# Substitutions in a minibinder against a bacterial corrinoid adenosyltransferase

The surface covered by the binder on this bacterial corrinoid adenosyltransferase was largely helical, with nonpolar patches lying among lysine and arginine side chains. The binder, an 88-residue miniprotein, met it mainly through its first two helices.

Target sequence: MYIFASALIYNLGMKIYTKTGDSGTTSLFGGRRVGKDSARIAAYGTVDELNSLIGLIISDLQQYSSSERSESRSGSRPASQRGEQAQTITDNKKIVKKLLRIQSELFVLGADLATPADIKIKAPRIKKSFVIRLEREIDKWSASLPVLKNFILPGGGKVGSKLHLARSIARRAEWSLVALSKEETINKNTQMYINRLSDWFFVAARHVNKGERQEEKVWRGRG

Starting binder sequence: MNLELAFLFGEALSYLGDLFTDEEREEIDEVFDRASEEDQKIIIEFLMDLAQGERPSEEEMRRKLRKLDPEIAEEFMEVVRRALKRQQ

Computed backbone of the complex, before any changes:
């Protein structure tokens, strides 16, 4: 039986902040206080930061679709470019739905990390199927992307640049989980998930930049 | 697009693991996008029941989905029916 993140949010009825500093997702420990473990606290904060950035990316994708429709209605574009614009709007909707799913999964990740494995309270846990889903999505996008022979500089359009930033934040969260795993037993799926999610953001950034015809700048190093 | 309903839809799909193939997930996704908000809520509730482990009979499925627009219902039930038969 699965505990949905939406049920956790709605059933707790919590304010965004409390006088005690606790929240429903960060303080669930079967009656035990959250320790001052810097790795656990850092992982929480980084996952929350990542989820907030995804919200900004979604906002940009929604605003981009609205702006593109306005320019199309002015009649300044040939019919072939209008077809490409319609496909871009449809693709953006699909990306937004994937990002919203990932936001839900990041709530699960936070709750999983907040609940040590030896606590008898039932809590949501990252499943291997969440990881497999990311892998399948990466593979599908990668099939239509040019093979990279060099590092690329993180950048591109507004959305692509933020997806590159999301990748970096996911990598920082992964390092915190590695540090935590050296001190405590954690659900190994959490580490697999965040590791794969960083790859997902990288490929998503490339996909979005390609669709927006943004140049990927190559870094060749020395030599 | 209603972002709250899309969030709940994605949440349900996260827990449906291997029940649907990648192609079936895309079919459900496209059906969801064409559905009214009222029908989206019905689809979400049904998917959440599946995620909790329910495996309805054909009669139960038709009863739970009776209020859907007929075209949406036909497309959605066909995908669900294929997935449930694969589990047998």

None of these binders was made or assayed; all structures and binding effects are predictions. Each mutant was compared with the parent sequence, meaning the best design up to that point. Substitutions always refer to the binder.

## 1. S14Y

In mutant S14Y, predicted target binding was greatly diminished. S14, in helix 1, had hydrogen-bonded to target E105 and lain against target F130. With tyrosine, the binder could not be placed reliably, suggesting that the site had little room for a ring.

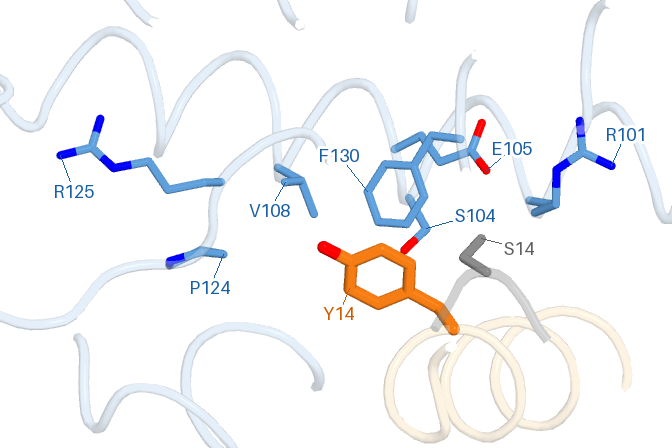
S14Y near target E105 and F130, with the old side chain in gray, the new one in orange and target residues in blue. Here and below, any dashes link polar atoms that lie close in one sampled model; the text follows the consensus of the predictions, so the two can differ.

## 2. D18L

The sequence containing D18L was predicted to bind much more tightly. Loop residue D18 had made no lasting contact, whereas leucine rested against target I132. Burial of nonpolar surface probably outweighed the loss of a hydrogen bond from binder Q52 to the backbone of target Y2. This mutant became the parent sequence.

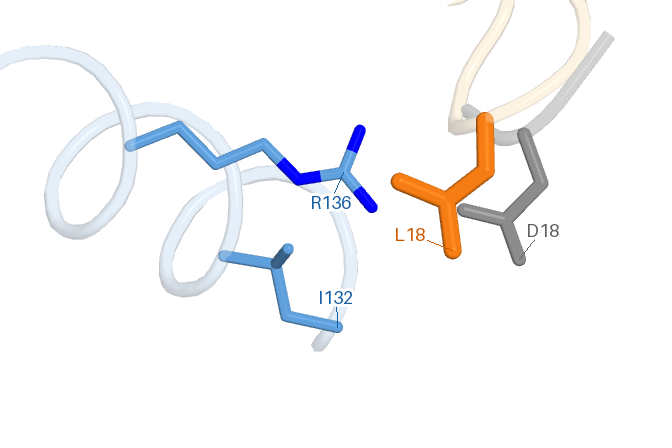
D18L beside target I132 and R136.

## 3. F9Q/D33Q

The F9Q/D33Q variant's modelled grip was far looser than before. F9 in helix 1 had contacted target K97, and D33 in helix 2 had formed a salt bridge with the same lysine. No dependable complex emerged. Glutamine offers neither a ring nor a charge, so either loss could have been responsible.

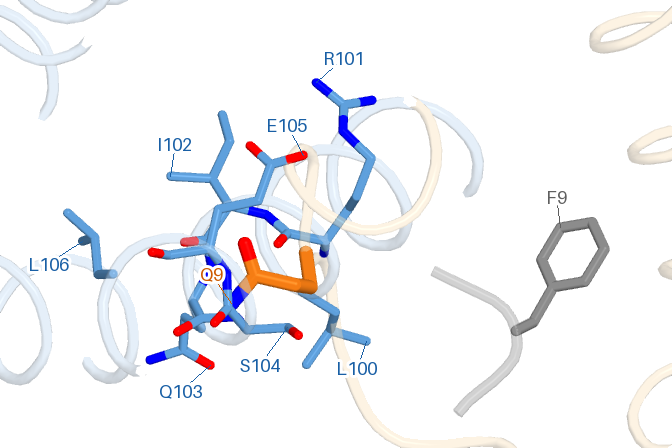
F9Q overlaid on the parent pose, near target L100, R101 and S104.

## 4. Y15I

Y15I sharply reduced computed binding. Y15, in helix 1, had contacted target Y2, F4 and F130 and hydrogen-bonded to the backbone of target I3. The mutant had no well-defined binding mode. Isoleucine, nonpolar and branched near the backbone, may have fitted this position poorly.

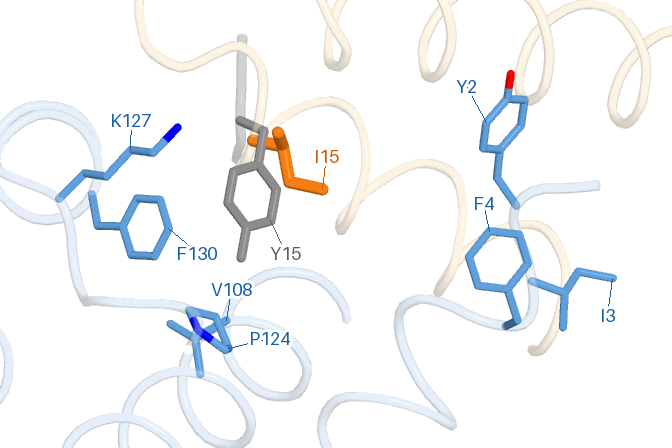
Y15I among target Y2, I3, F4 and F130.

## 5. L8H/S14R

The sequence containing L8H/S14R was expected to bind far more loosely. L8, in helix 1, had only grazed target S6, while S14 had hydrogen-bonded to target E105. Arginine could in principle pair with that glutamate, yet the binder's placement became uncertain. Crowding at position 14 was plausible, although the histidine may also have contributed.

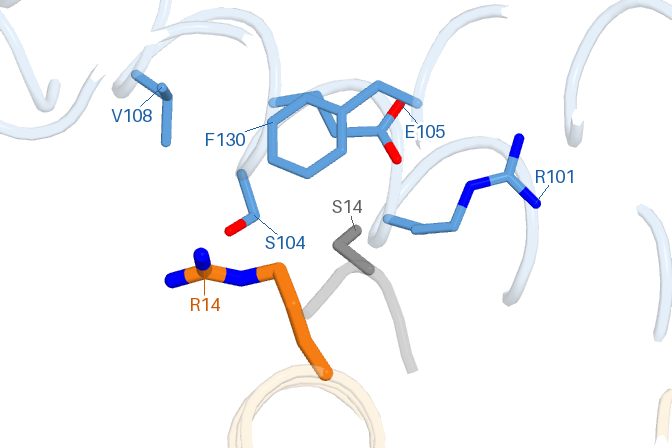
S14R near target R101, E105 and F130.

## 6. L3G/R25Y

The predicted hold of L3G/R25Y was much weaker. Glycine in helix 1 gave up the contact of L3 with target Q62. In helix 2, tyrosine replaced a like-charge approach to target R133 with a hydrogen bond, and the binder's L13 backbone also bonded to that arginine. However, binder M1, F7 and D22 lost contacts with target V96, L100 and R133, respectively. Flexible glycine may have loosened the start of helix 1.

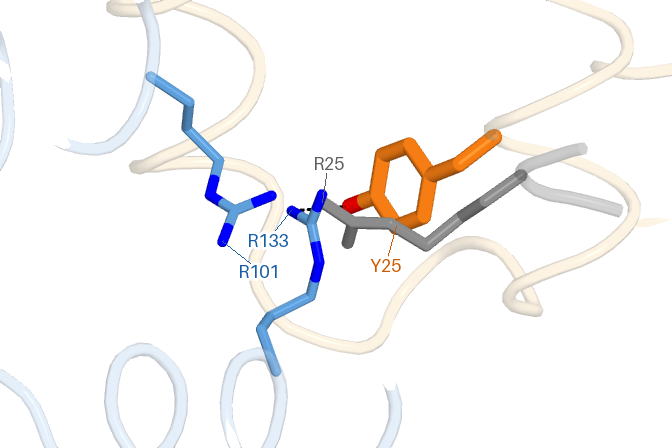
R25Y beside target R101 and R133.

## 7. F7V/D29R

In mutant F7V/D29R, modelled binding fell steeply. F7, in helix 1, had nestled against target L100, Q103, S104 and F107, while D29 in helix 2 had held target K97 through a salt bridge and a backbone hydrogen bond. No credible arrangement was found. Reduced packing by valine, repulsion between arginine and lysine, or both could explain this.

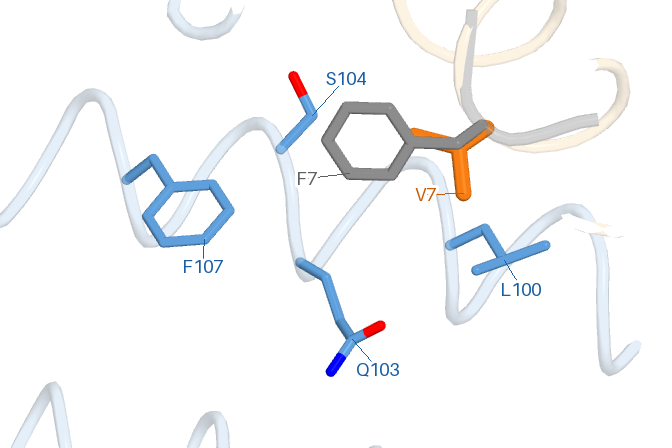
F7V overlaid on the parent pose, with target L100, Q103, S104 and F107.

## 8. E11K/D29E

The E11K/D29E sequence was computed to bind much less tightly. E11, in helix 1, had hydrogen-bonded to target S6 and the backbone of target A5 and S6, and D29 had paired with target K97. The mutant's contacts could not be assigned. Charge reversal at position 11 was the more drastic change, but the longer acid at 29 could not be excluded as a cause.

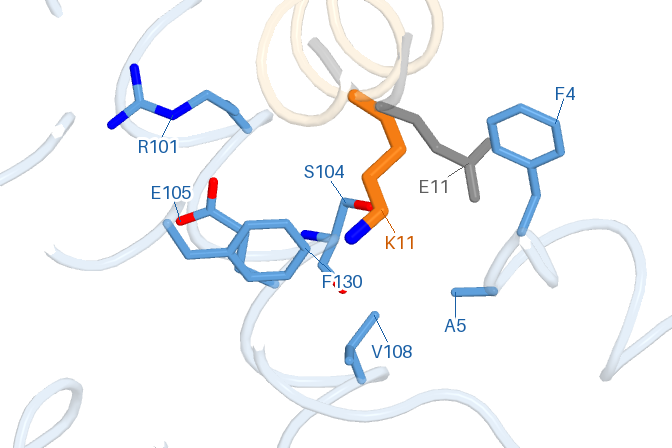
E11K overlaid on the parent pose, near target F4, A5 and R101.

## 9. E26S

The E26S variant's predicted grip was far looser. E26, in helix 2, had formed salt bridges with target K94 and K140. Short, neutral serine left the binder without a convincing placement, suggesting that a negative charge here helped to anchor the helix.

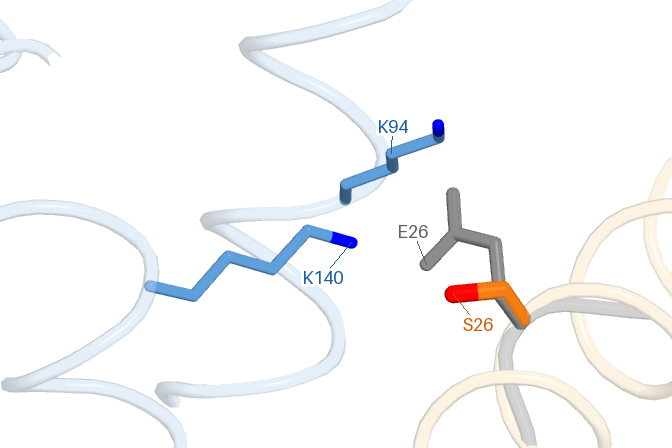
E26S overlaid on the parent pose, with target K94 and K140.

## 10. A6R/Y15Q

For A6R/Y15Q, expected binding was greatly diminished. A6, in helix 1, had lightly touched target K97 and L100, and Y15 had lain among the target's aromatic residues. The mutant complex was poorly defined. Arginine may have brought unwelcome bulk and charge near target K97, but its effect could not be separated from that of glutamine.

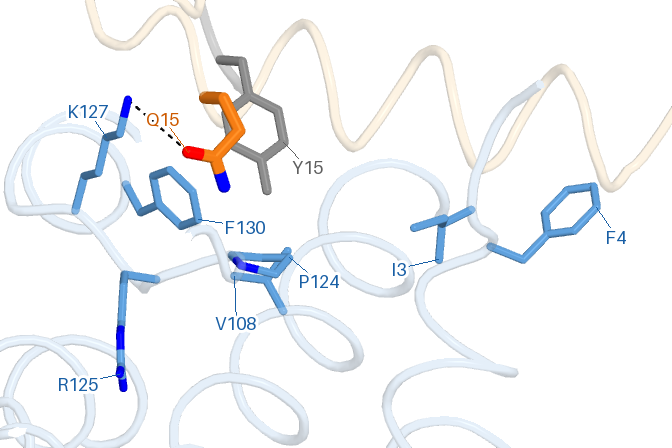
Y15Q near target F4, K127 and F130.

## 11. R25S/E26D

The sequence containing R25S/E26D was predicted to bind more tightly. R25 had pressed against the similarly charged target R133, which serine merely brushed. D26 kept the salt bridge to target K140 but not that to K94. Target R133 also gained a hydrogen bond to the binder's L13 backbone and lost its salt bridge with binder D22. Relief of repulsion with the acid retained was a plausible explanation, though neither substitution was tried alone. Both entered the parent sequence.

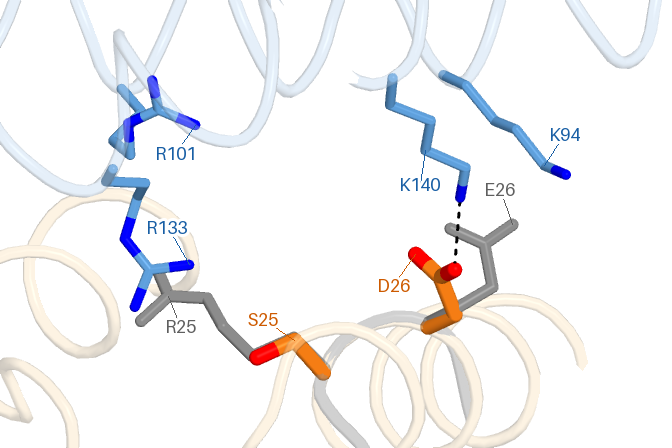
R25S/E26D with target K94, R133 and K140.

## 12. L18Y/D33H

The computed hold of L18Y/D33H was much weaker than that of the new parent. L18 had contacted target I132, and D33 had paired with target K97. No reliable complex resulted, perhaps because tyrosine was too large for the loop site or because histidine could not replace the salt bridge.

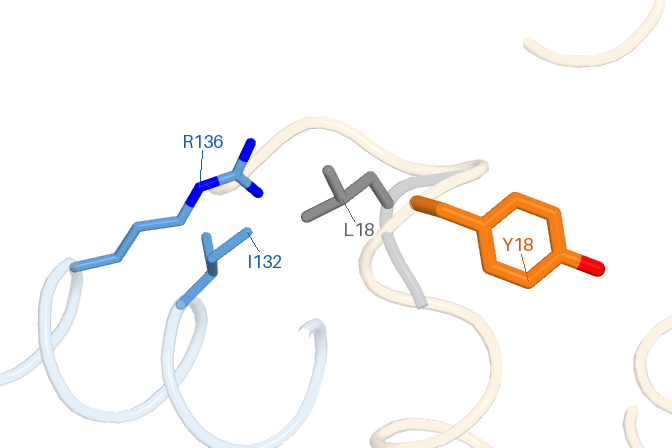
L18Y overlaid on the parent pose, beside target I132 and R136.

## 13. F7S/L8R

In mutant F7S/L8R, predicted binding was diminished. Of the patch that F7 had covered, serine reached only target L100, and faintly. R8 lost the marginal contact of L8 with target S6, and binder E11 lost hydrogen bonds to target S6 and the A5 backbone. Reduced nonpolar packing probably contributed.

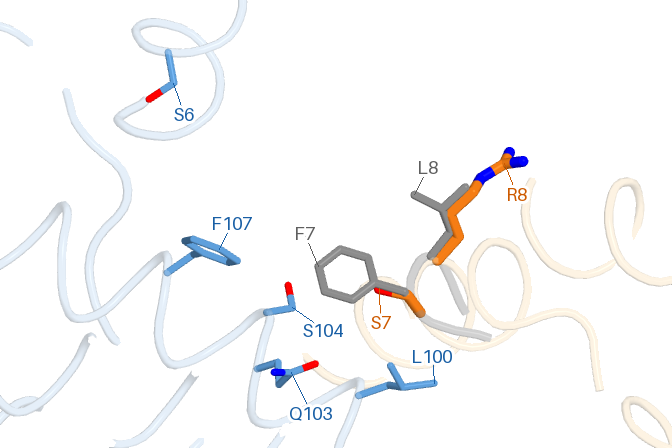
F7S/L8R with target S6, L100, Q103, S104 and F107.

## 14. L8F/S14Y

The sequence containing L8F/S14Y was modelled as binding far more loosely. L8 had scarcely reached target S6, whereas S14 had sat against target E105 and F130. As with S14Y alone, the binding mode was unresolved, consistent with crowding that phenylalanine at position 8 did not offset.

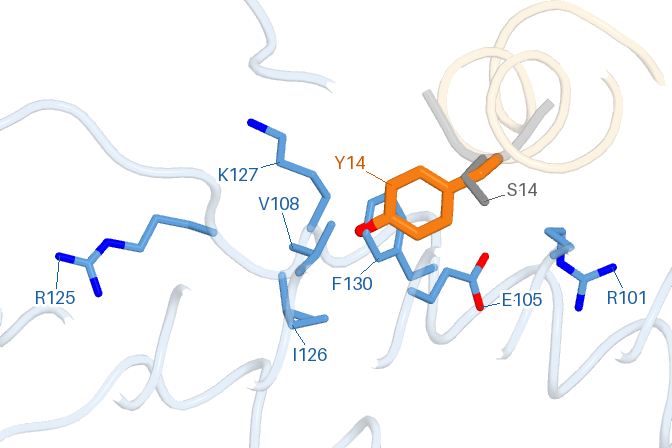
S14Y overlaid on the parent pose, near target E105, V108 and F130.

## 15. L13G/D29Q

The L13G/D29Q variant's expected grip was far looser. The backbone of L13, in helix 1, had hydrogen-bonded to target R133, and D29 had paired with target K97. The mutant could not be positioned with confidence. Glycine may have destabilized the helix, while glutamine removed the charge needed for the salt bridge.

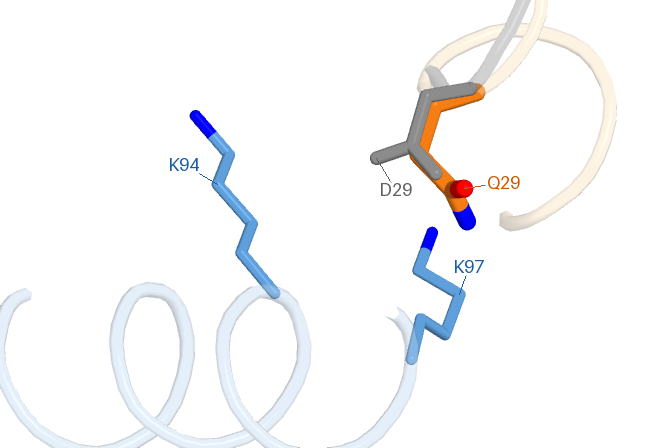
D29Q overlaid on the parent pose, with target K94 and K97.

## 16. L13I/Y15N

L13I/Y15N enhanced predicted binding. I13 kept the backbone hydrogen bond to target R133 and added packing against it. N15 gave up the tyrosine's contacts with target Y2, F4 and F130 and only skimmed target K127. Binder E30 gained a salt bridge with target K94, while binder E11 lost a hydrogen bond to target S6. The contacts did not fully explain the net gain, but an aromatic residue at 15 was evidently dispensable in this setting. Both substitutions were carried forward.

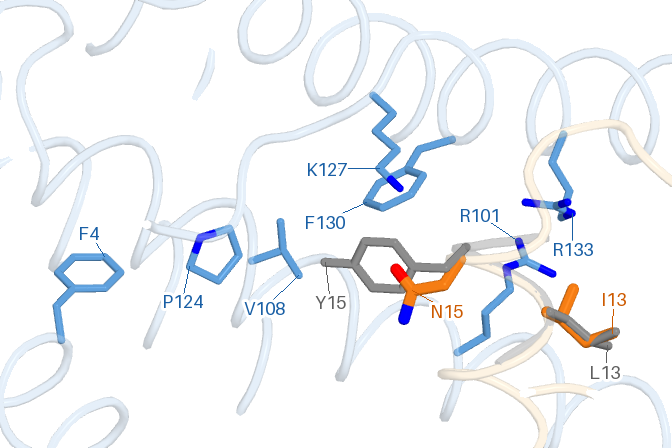
L13I/Y15N near target F4, K127, F130 and R133.

## 17. N15M/L18I

The sequence containing N15M/L18I was predicted to bind more loosely. Methionine, like asparagine, made only glancing contact with target K127. I18 stayed against target I132 but exchanged target S129 for R136. The altered branching may have suited the loop less well, although the contacts gave no clear cause.

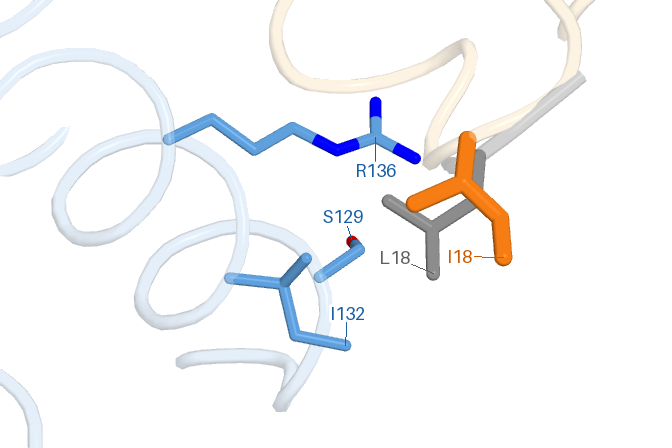
L18I with target S129, I132 and R136.

## The best design and the preferences of the target

The best design came from mutant 16 and carried L13I/Y15N/D18L/R25S/E26D. It was predicted to bind far better than the starting binder, with a confidently modelled interface.

Final binder sequence: MNLELAFLFGEAISNLGLLFTDEESDEIDEVFDRASEEDQKIIIEFLMDLAQGERPSEEEMRRKLRKLDPEIAEEFMEVVRRALKRQQ

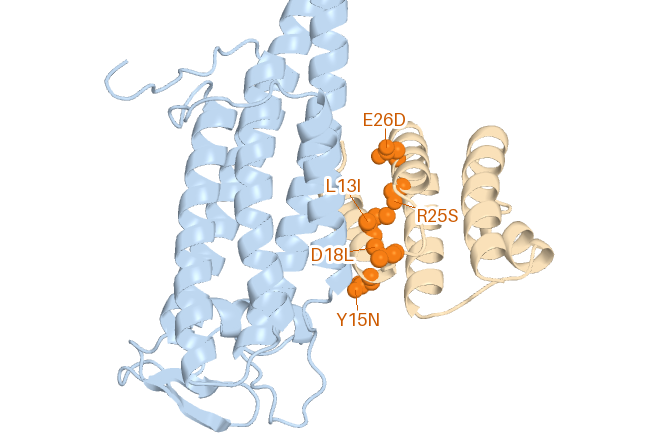
The final complex, with the target in pale blue, the binder in pale orange and side chains that differ from the start as orange spheres.

The predictions favored nonpolar side chains at binder positions 7 and 18: phenylalanine against target L100, Q103, S104 and F107, and leucine against target S129 and I132. That leucine was the only gain traced to a single substitution. Between them, a small polar serine at 14 suited target E105 and F130. Isoleucine at 13, against target R133, was favored together with asparagine at 15.

Along helix 2, the predictions favored acids facing the target's basic residues: binder D22 at R136, D26 at K140, E30 at K94, and D29 and D33 at K97, with a small neutral residue at 25 near target R133. They disfavored tyrosine at 14, isoleucine at 15 and loss of the acid at 26. Paired substitutions also argued, less directly, against shrinking F7, placing glycine in helix 1, or removing the acids around target K97.